A phenylalanine projects from a helix of the target, a Sel1 repeat family protein from Caulobacteraceae. Around it lie a glycine, leucines, a loop and a number of charged side chains, which together form the site for a nanobody (VHH). All structures and binding changes described here come from computation, not measurement.

Target sequence: MGFRFWKGLHMAQDTDETIDRLFNAGDDAWEEGDEAKAFGFFKQAAELGDIAAMLNVGYFLDEGLGVKADKAAALDWYRKAYDLGDASAANNIAILCREKNDAAGAADWFAKAADLGDGDALVELAKINIEGKGVPADEAKARAYLEKALGLPVDNGEDDGSIDVDQPFISQDGHEEAVELLAGLTR

Starting nanobody: EVQLQESGGGLVQAGGSLRLSCAASGSISDMDILGWYRQAPGKQREVVAVIISEDDTTYVDSVKGRFTISRDNAKNTVYLQMNSLKPEDTAVYYCNVMILDGYYEEEWGKGTLVTVSS

The two are predicted to dock like this:
């Protein structure tokens, strides 16, 4: 499970033209390999309140892209994005918890990502409950998470309008993993 | 290392104008991003204006058409021309530079107070 970020044309609802300009300049700089410039533009957009830019600023600080790596600052930016409803930020916080060997914290943050509609977080929660990492092993909970995940619309990566990103969904890889895990529990 | 010093703040009546200056010590390259921020009492610091390049400037909606950011490379100075001032513009104004040579670095001035009376 990897860290998440936003890339490509930014079209936030009711976004100030200034925010769009700054975010797109950040994305262009990133594609050109100028990570310091990308970070600066994303940081300006994030300070104007852009949620996708907050996620990207956190990601750059987390990975040390164009800026000195700073996990604590990354967490602060992820927390701001999460407080404004970004499920990907909760996922990234969960991964930071894992990196610190805080398995219980990771489980809590994956639950928060799932509550915001991240179906892949349900698969992570199932694995956590199968293995008993940070929580007691609980096959019934794992099954419940997998069944919930398999009930979600699947995003196969095609831009065909079949997925409402404001509603819960799961990735193709997450769906396939959920099928395999549930079959394993049924045996 | 860049150090920033703001000047030009003060007390002004609504409808008036002020010009803030930010003198930089050390080199500021054409690639650095320059900005003005403000912090009103009891509020978080917010961006006001950013100059991305000589001809590429952007402003928060509340100041568009009233404020103009500019730079004078020969003097290593950034300006904020503030016209049609409102009481809501009352804040400490900070100059900021984002240094984009290698790693990202950021420097702030100490601020200059602007008070707009009704």
């Amino acid at each position: 499970m990897g860290f998440r970020f936003w890339k490509g044309l930014h079209m936030a609802q009711d976004t100030d033209e200034t925010i769009d300009r700054l975010f797109n300049a950040g994305d262009d700089a990133w594609e050109e390999g100028d990570e310091a410039k990308a970070f600066g533009f994303f940081k300006q957009a994030a300070e104007l309140g852009d949620i996708a830019a907050m996620l990207n600023v956190g990601y750059f600080l987390d990975e040390g892209l164009g800026v000195k790596a700073d996990k604590a600052a990354a967490l602060d930016w992820y927390r701001k994005a999460y407080d404004l409803g970004d499920a990907s930020a909760a996922n990234n916080i969960a991964i930071l918890c894992r990196e610190k060997n805080d398995a219980a914290g990771a489980a809590d943050w994956f639950a928060k990502a799932a509550d915001l509609g991240d179906g892949d977080a349900l698969v992570e929660l199932a694995k956590i409950n199968i293995e008993g990492k940070g929580v007691p092993a609980d096959e019934a909970k794992a099954r419940a998470y997998l069944e919930k995940a398999l009930g979600l619309p699947v995003d196969n990566g095609e831009d065909d309008g079949s997925i409402d990103v404001d509603q819960p969904f799961i990735s193709q890889d997450g769906h396939e993993e959920a099928v395999e895990l549930l079959a394993g529990l049924t045996r | 290392e860049v150090q920033l010093q703001e000047s030009g703040g003060g007390l002004v009546q609504a409808g008036g104008s002020l010009r803030l200056s930010c003198a930089a010590s050390g080199s500021i390259s054409d690639m650095d991003i320059l900005g003005w921020y403000r912090q009103a009492p009891g509020k978080q610091r917010e961006v006001v204006a950013v100059i991305i390049s000589e001809d590429d400037t952007t402003y928060v909606d509340s100041v568009k058409g009233r404020f103009t950011i500019s730079r004078d490379n020969a003097k290593n100075t950034v300006y904020l021309q503030m016209n049609s001032l409102k009481p809501e513009d009352t804040a400490v104004y900070y100059c900021n530079v984002m240094i984009l040579d290698g790693y990202y670095e950021e420097e702030w001035g100490k601020g200059t107070l602007v008070t707009v009376s009704s």

Numbering runs sequentially along each chain and follows no antibody scheme. The phenylalanine is target F41, and nanobody I33 and I52 start out against it. CDR2 also reaches target T18, R21 and L22, while CDR3 runs across target K37 to Q44 and the loop at G66 and V67. All replacements are in the nanobody, and each mutant is made from and compared with the parent sequence, the best design up to that point.

## Mutant 1: M31D/Y59A

M31 in CDR1 only grazes target K37, and Y59 in CDR2 has a backbone hydrogen bond to target T18. With M31D/Y59A, the binder is predicted to grip the target better, and it becomes the parent sequence. D31 packs against K37 and forms a salt bridge with it, while A59 makes no lasting contact. The new charge pair is the likely gain, though neither replacement is tested alone.

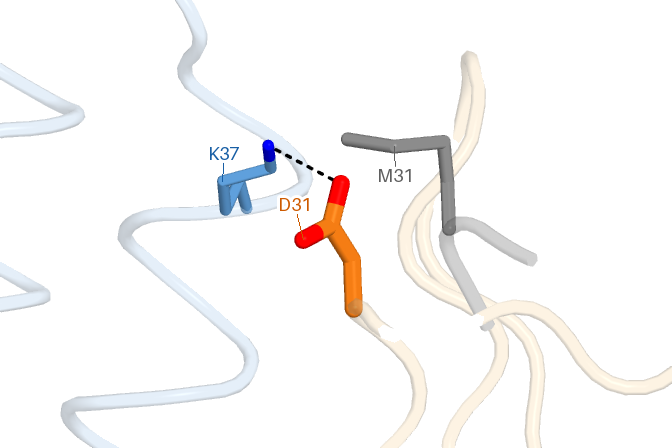
M31D beside target K37, with the old side chain in gray, the new one in orange and target residues in blue. Only one of the repeated predictions is pictured each time, with dashes for its possible hydrogen bonds; the discussion ignores those that don't recur across predictions.

## Mutant 2: L100W/Y103H

In CDR3, L100 rests on target K37 and G40, and Y103 brushes A36. L100W/Y103H makes the binder far inferior to the parent sequence in predicted binding. The nanobody adopts a different pose, with W100 and H103 just reaching target D28 and E32, respectively. Tryptophan may be too bulky for the leucine's place, but the histidine could also contribute.

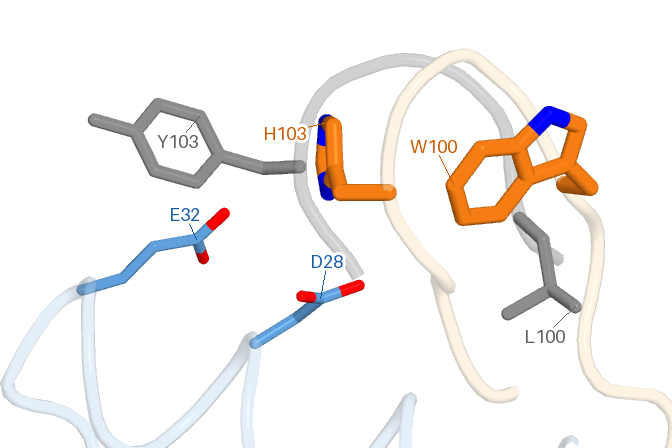
L100W/Y103H with target D28 and E32, the parent overlaid on the mutant's pose.

## Mutant 3: L100S/Y104K

L100 covers target K37 and G40, and Y104, also in CDR3, lies against F39, G40 and V67. In this binder, L100S/Y104K sharply reduces computed binding. S100 only skims target D34, A36 and K37. K104 keeps the F39 contact and has a backbone-to-backbone hydrogen bond with G66, but loses G40 and V67. Both replacements remove nonpolar surface that probably helps seat the loop.

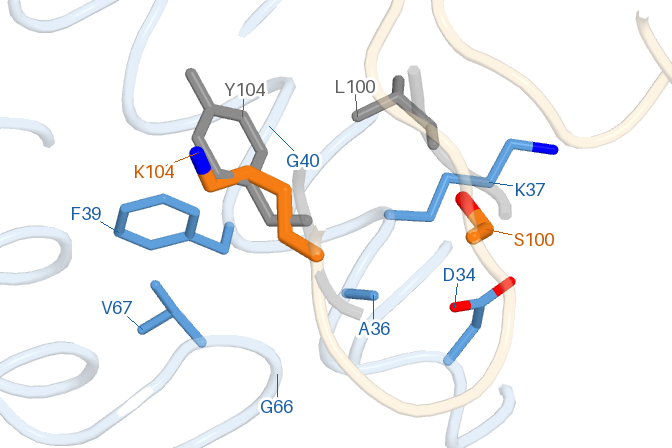
L100S/Y104K with target A36, K37, F39, G40, G66 and V67.

## Mutant 4: T57L/E106D

T57 in CDR2 hydrogen-bonds through the backbone to target T18, and E106 in CDR3 forms a salt bridge with K43. Modeling suggests that, upon T57L/E106D, the binder retains its affinity, and the parent sequence stays. L57 has no stable contact, and framework Y37 loses its hydrogen bond to target E47. D106 still pairs with K43, so a shorter acid seems adequate here.

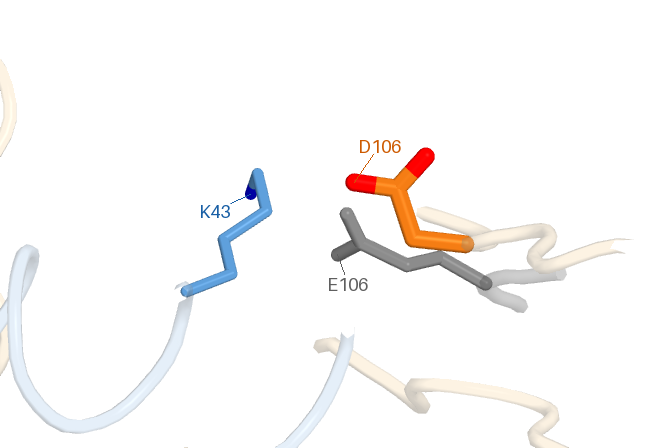
E106D beside target K43.

## Mutant 5: V50L/Y104D

V50 in CDR2 sits against target Q44, and Y104 against F39, G40 and V67. With V50L/Y104D, the binder is expected to grip the target far worse. No reliable pose emerges, so new contacts cannot be assigned. A small charged group plausibly suits the ring's nonpolar patch poorly, and the larger leucine may add crowding.

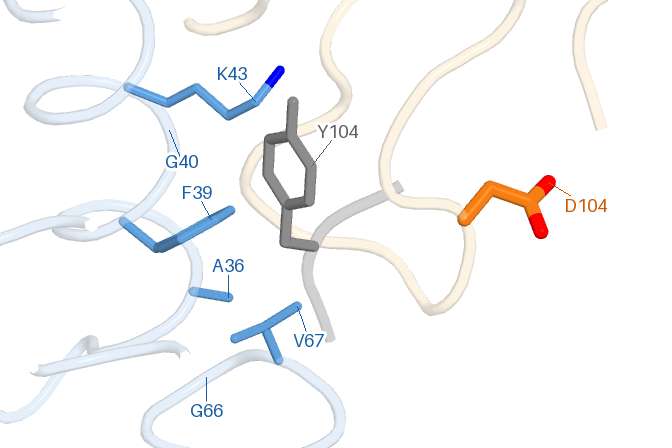
Y104D with target F39, G40, G66 and V67, the mutant overlaid on the parent's pose.

## Mutant 6: I33N/T57S

I33 in CDR1 contacts target F41 and Q44, and T57 has its backbone bond to T18. In predicted binding, I33N/T57S puts the binder on par with the parent sequence, which is kept. N33 still meets F41, the backbone bond at S57 goes to target R21, and nanobody M98 loses contact with K43. Position 33 apparently does not need a large hydrophobic side chain.

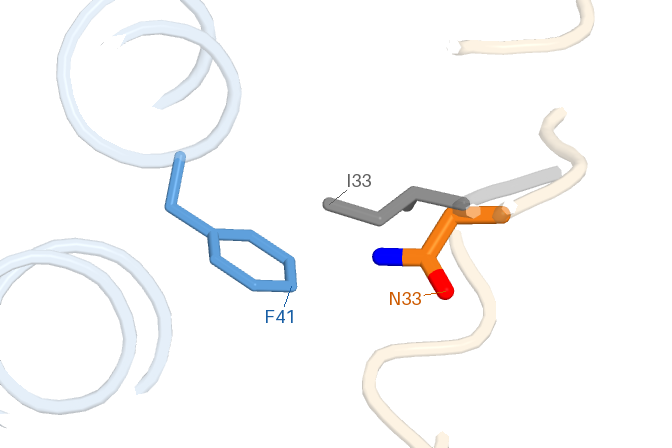
I33N beside target F41, the parent overlaid on the mutant's pose.

## Mutant 7: V50T/T57S

V50 touches target Q44, and T57 bonds to T18 through the backbone. V50T/T57S leaves computed binding essentially unaltered and is not carried forward. T50, similar in shape to valine, keeps the packing and adds a hydrogen bond to Q44, while S57 preserves the T18 bond. The added bond may only repay the cost of taking polar groups out of water.

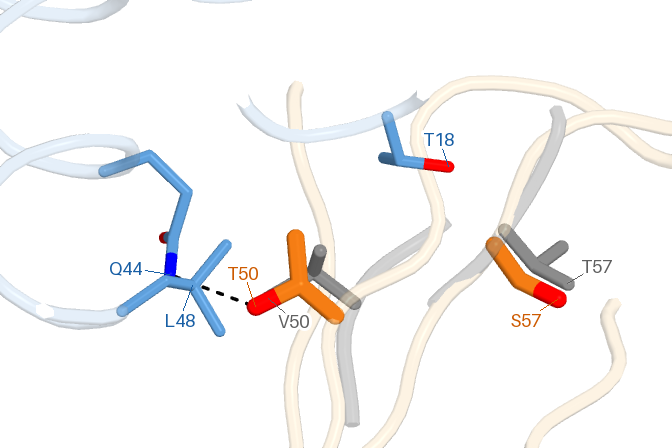
V50T/T57S with target T18, Q44 and L48.

## Mutant 8: V50Q/M98D

V50 packs against target Q44, and M98 in CDR3 spans G40, K43 and Q44. Modeling suggests that the binder loses affinity upon V50Q/M98D. Both new residues hydrogen-bond to Q44, and Q50 still packs there, but D98 gives up the methionine's packing. Hydrogen bonds seem a poor exchange for that nonpolar cover over the helix.

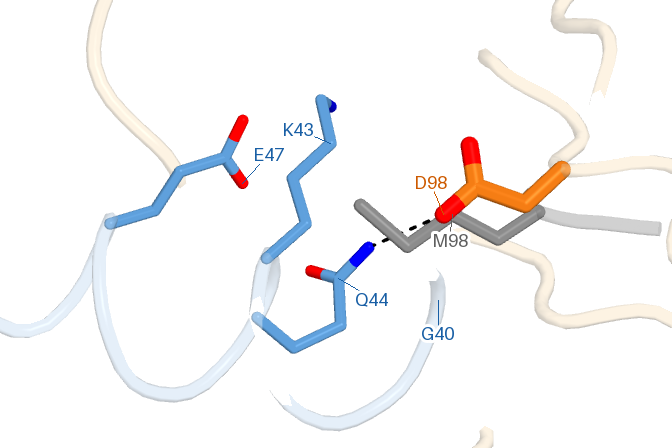
M98D with target G40, K43, Q44 and E47.

## Mutant 9: I33T/L100F

I33 lies against target F41 and Q44, and L100 against K37 and G40. With I33T/L100F, the binder is predicted to grip the target better, and it takes over as the parent sequence. T33 keeps the F41 contact, and F100 lies on A36 and K37. Nanobody M98 trades target K43 for F41, Y104 gains A36, and D31 comes near the like-charged D34. The flat ring may settle CDR3 against the helix, although its effect cannot be separated from that of T33.

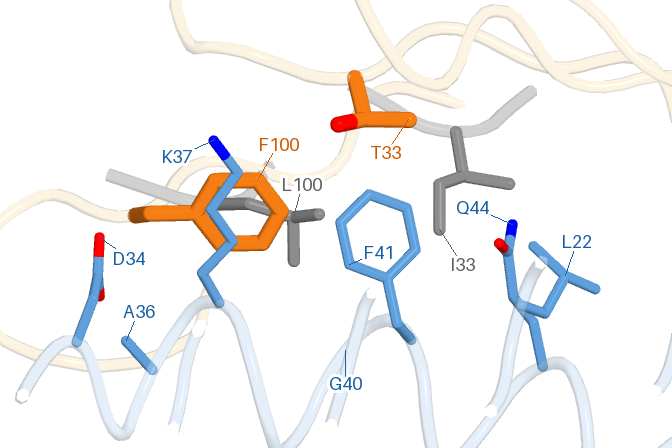
I33T/L100F with target A36, K37, G40, F41 and Q44.

## Mutant 10: Y103L/Y104N

Y103 rests on target G66, while Y104 covers A36, F39 and G40 and bonds backbone to backbone with G66. In modeled binding, Y103L/Y104N makes the binder far inferior to the parent sequence. Its placement on the target is too uncertain to give contacts. As in mutant 5, a small polar residue at 104 probably cannot stand in for the ring.

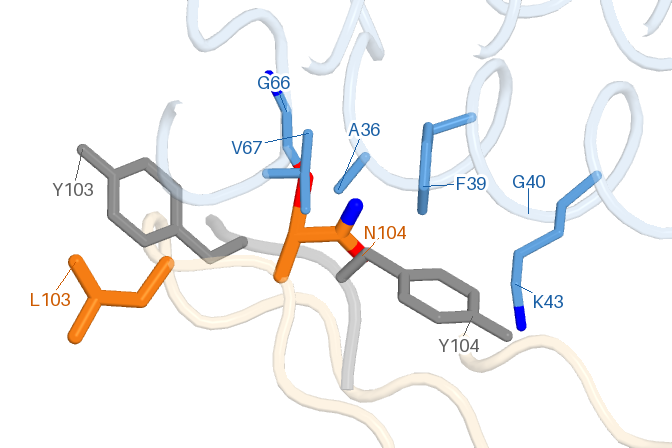
Y103L/Y104N with target A36, F39, G40 and G66.

## Mutant 11: T58D/G102D

T58 in CDR2 packs against and hydrogen-bonds to target T18, and G102 in CDR3 lightly touches A36 and G66. T58D/G102D does not appreciably alter predicted binding, so the parent sequence stands. D58 keeps the T18 contacts and adds packing and a salt bridge with R21, while D102 remains peripheral. Nanobody T33 and V50 lose their packing on F41 and Q44, which may cancel the gain.

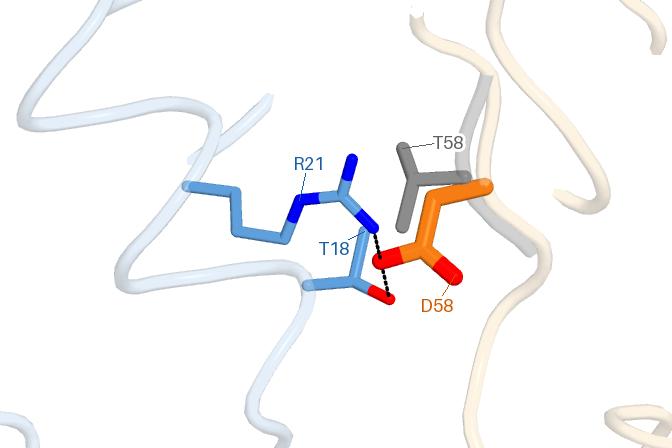
T58D with target T18 and R21.

## Mutant 12: I52V/Y104D

I52 in CDR2 contacts target R21, L22 and F41, and Y104 holds A36, F39, G40 and G66. Modeling suggests a large loss of affinity upon I52V/Y104D. The pose is different: V52 reaches only R21, and D104 ends up against K37 and F41. Aspartate at 104 fares badly alongside two different replacements, making it the likelier cause.

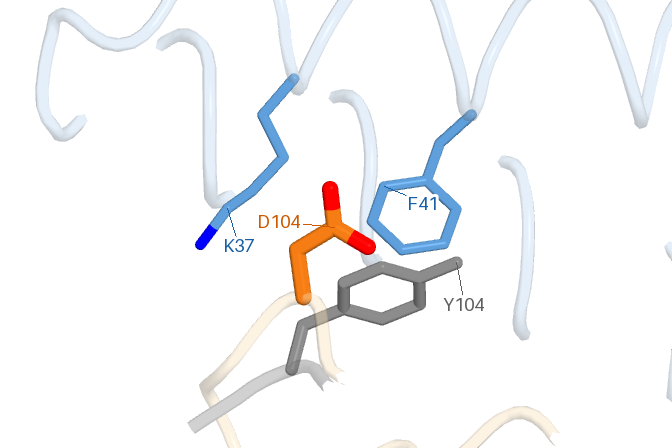
Y104D with target K37 and F41, the parent overlaid on the mutant's pose.

## Mutant 13: D31V/Y104L

D31 pairs with target K37 close to D34, and Y104 covers A36, F39 and G40 while bonding to G66. With D31V/Y104L, the binder is expected to grip the target far worse. V31 makes no persistent contact. L104 touches F39 and V67 but lacks the G66 bond, and nanobody M98 comes away from F41 and Q44. Hydrophobicity alone may not suffice at 104, though the lost salt bridge clouds that reading.

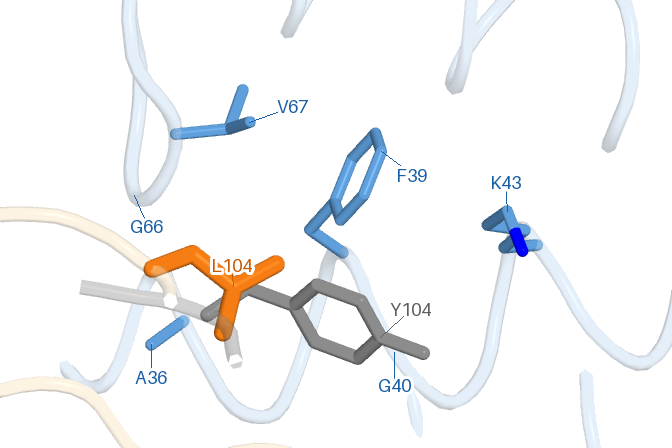
Y104L with target A36, F39, G40, G66 and V67.

## Mutant 14: F100L/E106M

F100 lies on target A36 and K37, and E106 pairs with K43. F100L/E106M leaves the binder inferior to the parent sequence in computed binding. L100 contacts the same residues, but M106 finds no steady partner. Nanobody D31 also loses its K37 salt bridge, along with its proximity to D34. In the framework, K64 gains a hydrogen bond to target T18 and D61 stops packing on D16. The missing salt bridges and smaller side chain at 100 could each contribute.

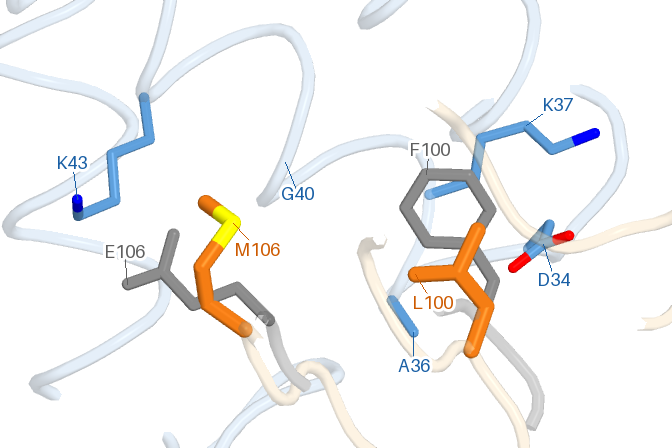
F100L/E106M with target A36, K37 and K43.

## Mutant 15: Y103D/Y104F

Y103 touches target G66, and Y104 packs on A36, F39 and G40 with its backbone bond to G66. In this binder, Y103D/Y104F boosts predicted binding, giving a new parent sequence. D103 contacts G66 and V67, while F104 keeps the tyrosine's contacts and adds K43. The hydroxyl at 104 and the ring at 103 both look dispensable, but which replacement brings the gain is unresolved.

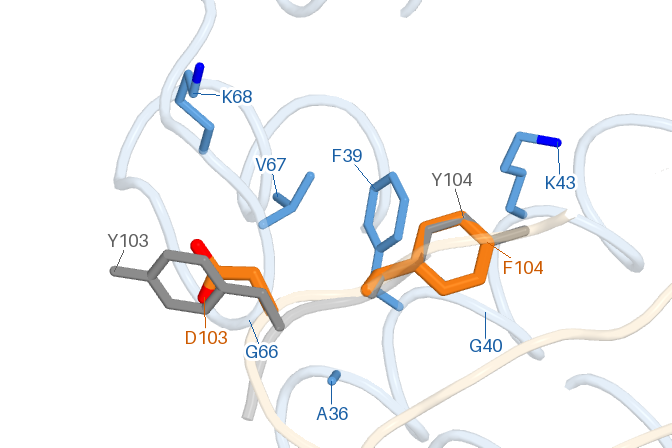
Y103D/Y104F with target A36, F39, G40, K43, G66 and V67.

## Mutant 16: D31E/F100L

D31 forms its salt bridge with target K37 near D34, and F100 rests on A36 and K37. Modeling suggests that, upon D31E/F100L, the binder loses a great deal of affinity. The pose shifts, and E31 holds no contact despite keeping the charge. L100 packs on K37 and F41, with a backbone bond to K37. CDR2 rearranges, with I52 leaving target F41 and T58 losing its hydrogen bond to T18. As in mutant 14, the return to leucine coincides with loss of the K37 salt bridge, so the ring may help position that pair.

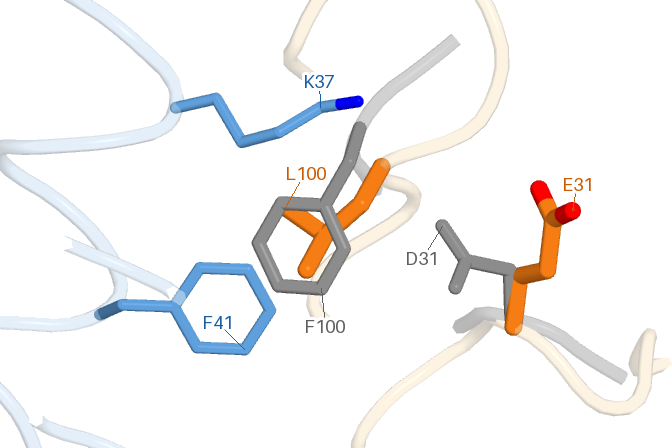
D31E/F100L with target K37 and F41, the parent overlaid on the mutant's pose.

## Mutant 17: D103Q/F104M

D103 touches target G66 and V67, and F104 covers A36, F39, G40 and K43 while bonding to G66. With D103Q/F104M, the binder is predicted to grip the target worse. Q103 keeps the same contacts, and M104 loses only K43. Flexible methionine probably fills the patch less well than a ring, though losing the charge at 103 may matter too.

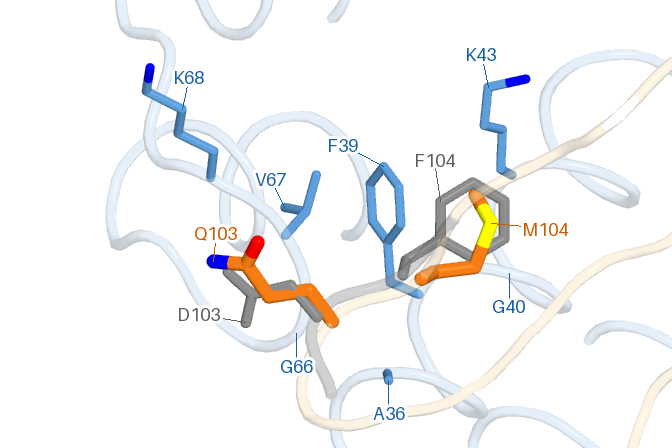
D103Q/F104M with target A36, F39, G40, K43, G66 and V67.

## What the target wants

The best design overall is mutant 15, which carries M31D/I33T/Y59A/L100F/Y103D/Y104F. It has a confidently modeled interface and is predicted to bind far better than the starting nanobody.

Final sequence: EVQLQESGGGLVQAGGSLRLSCAASGSISDDDTLGWYRQAPGKQREVVAVIISEDDTTAVDSVKGRFTISRDNAKNTVYLQMNSLKPEDTAVYYCNVMIFDGDFEEEWGKGTLVTVSS

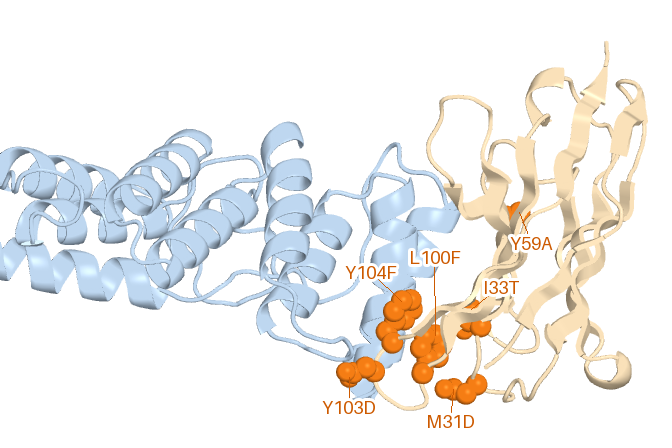
The final complex, with the target in pale blue, the binder in pale orange and side chains that differ from the start as orange spheres.

The predictions favor an interface carried by nonpolar CDR3 side chains. Nanobody position 104 calls for an aromatic ring over target A36, F39 and G40, with its backbone bonded to G66. Phenylalanine is favored at 100, against A36 and K37, and methionine at 98, across G40, F41 and Q44. In CDR2, I52 bridges target R21, L22 and F41.

Around this core, the models favor acids facing the target's basic residues: aspartate at 31 for K37, either acid at 106 for K43, and the original D56 for R21. Positions 33, 50, 57 and 103 accept small polar residues, although extra polar contacts at 50 and 58 bring no clear predicted gain.

Since replacements always come in pairs, the cautions are inferences. The predictions argue most consistently against a nonaromatic residue at 104. They also disfavor tryptophan, serine or a return to leucine at 100, aspartate at 98, and changes that break the salt bridges to target K37 and K43.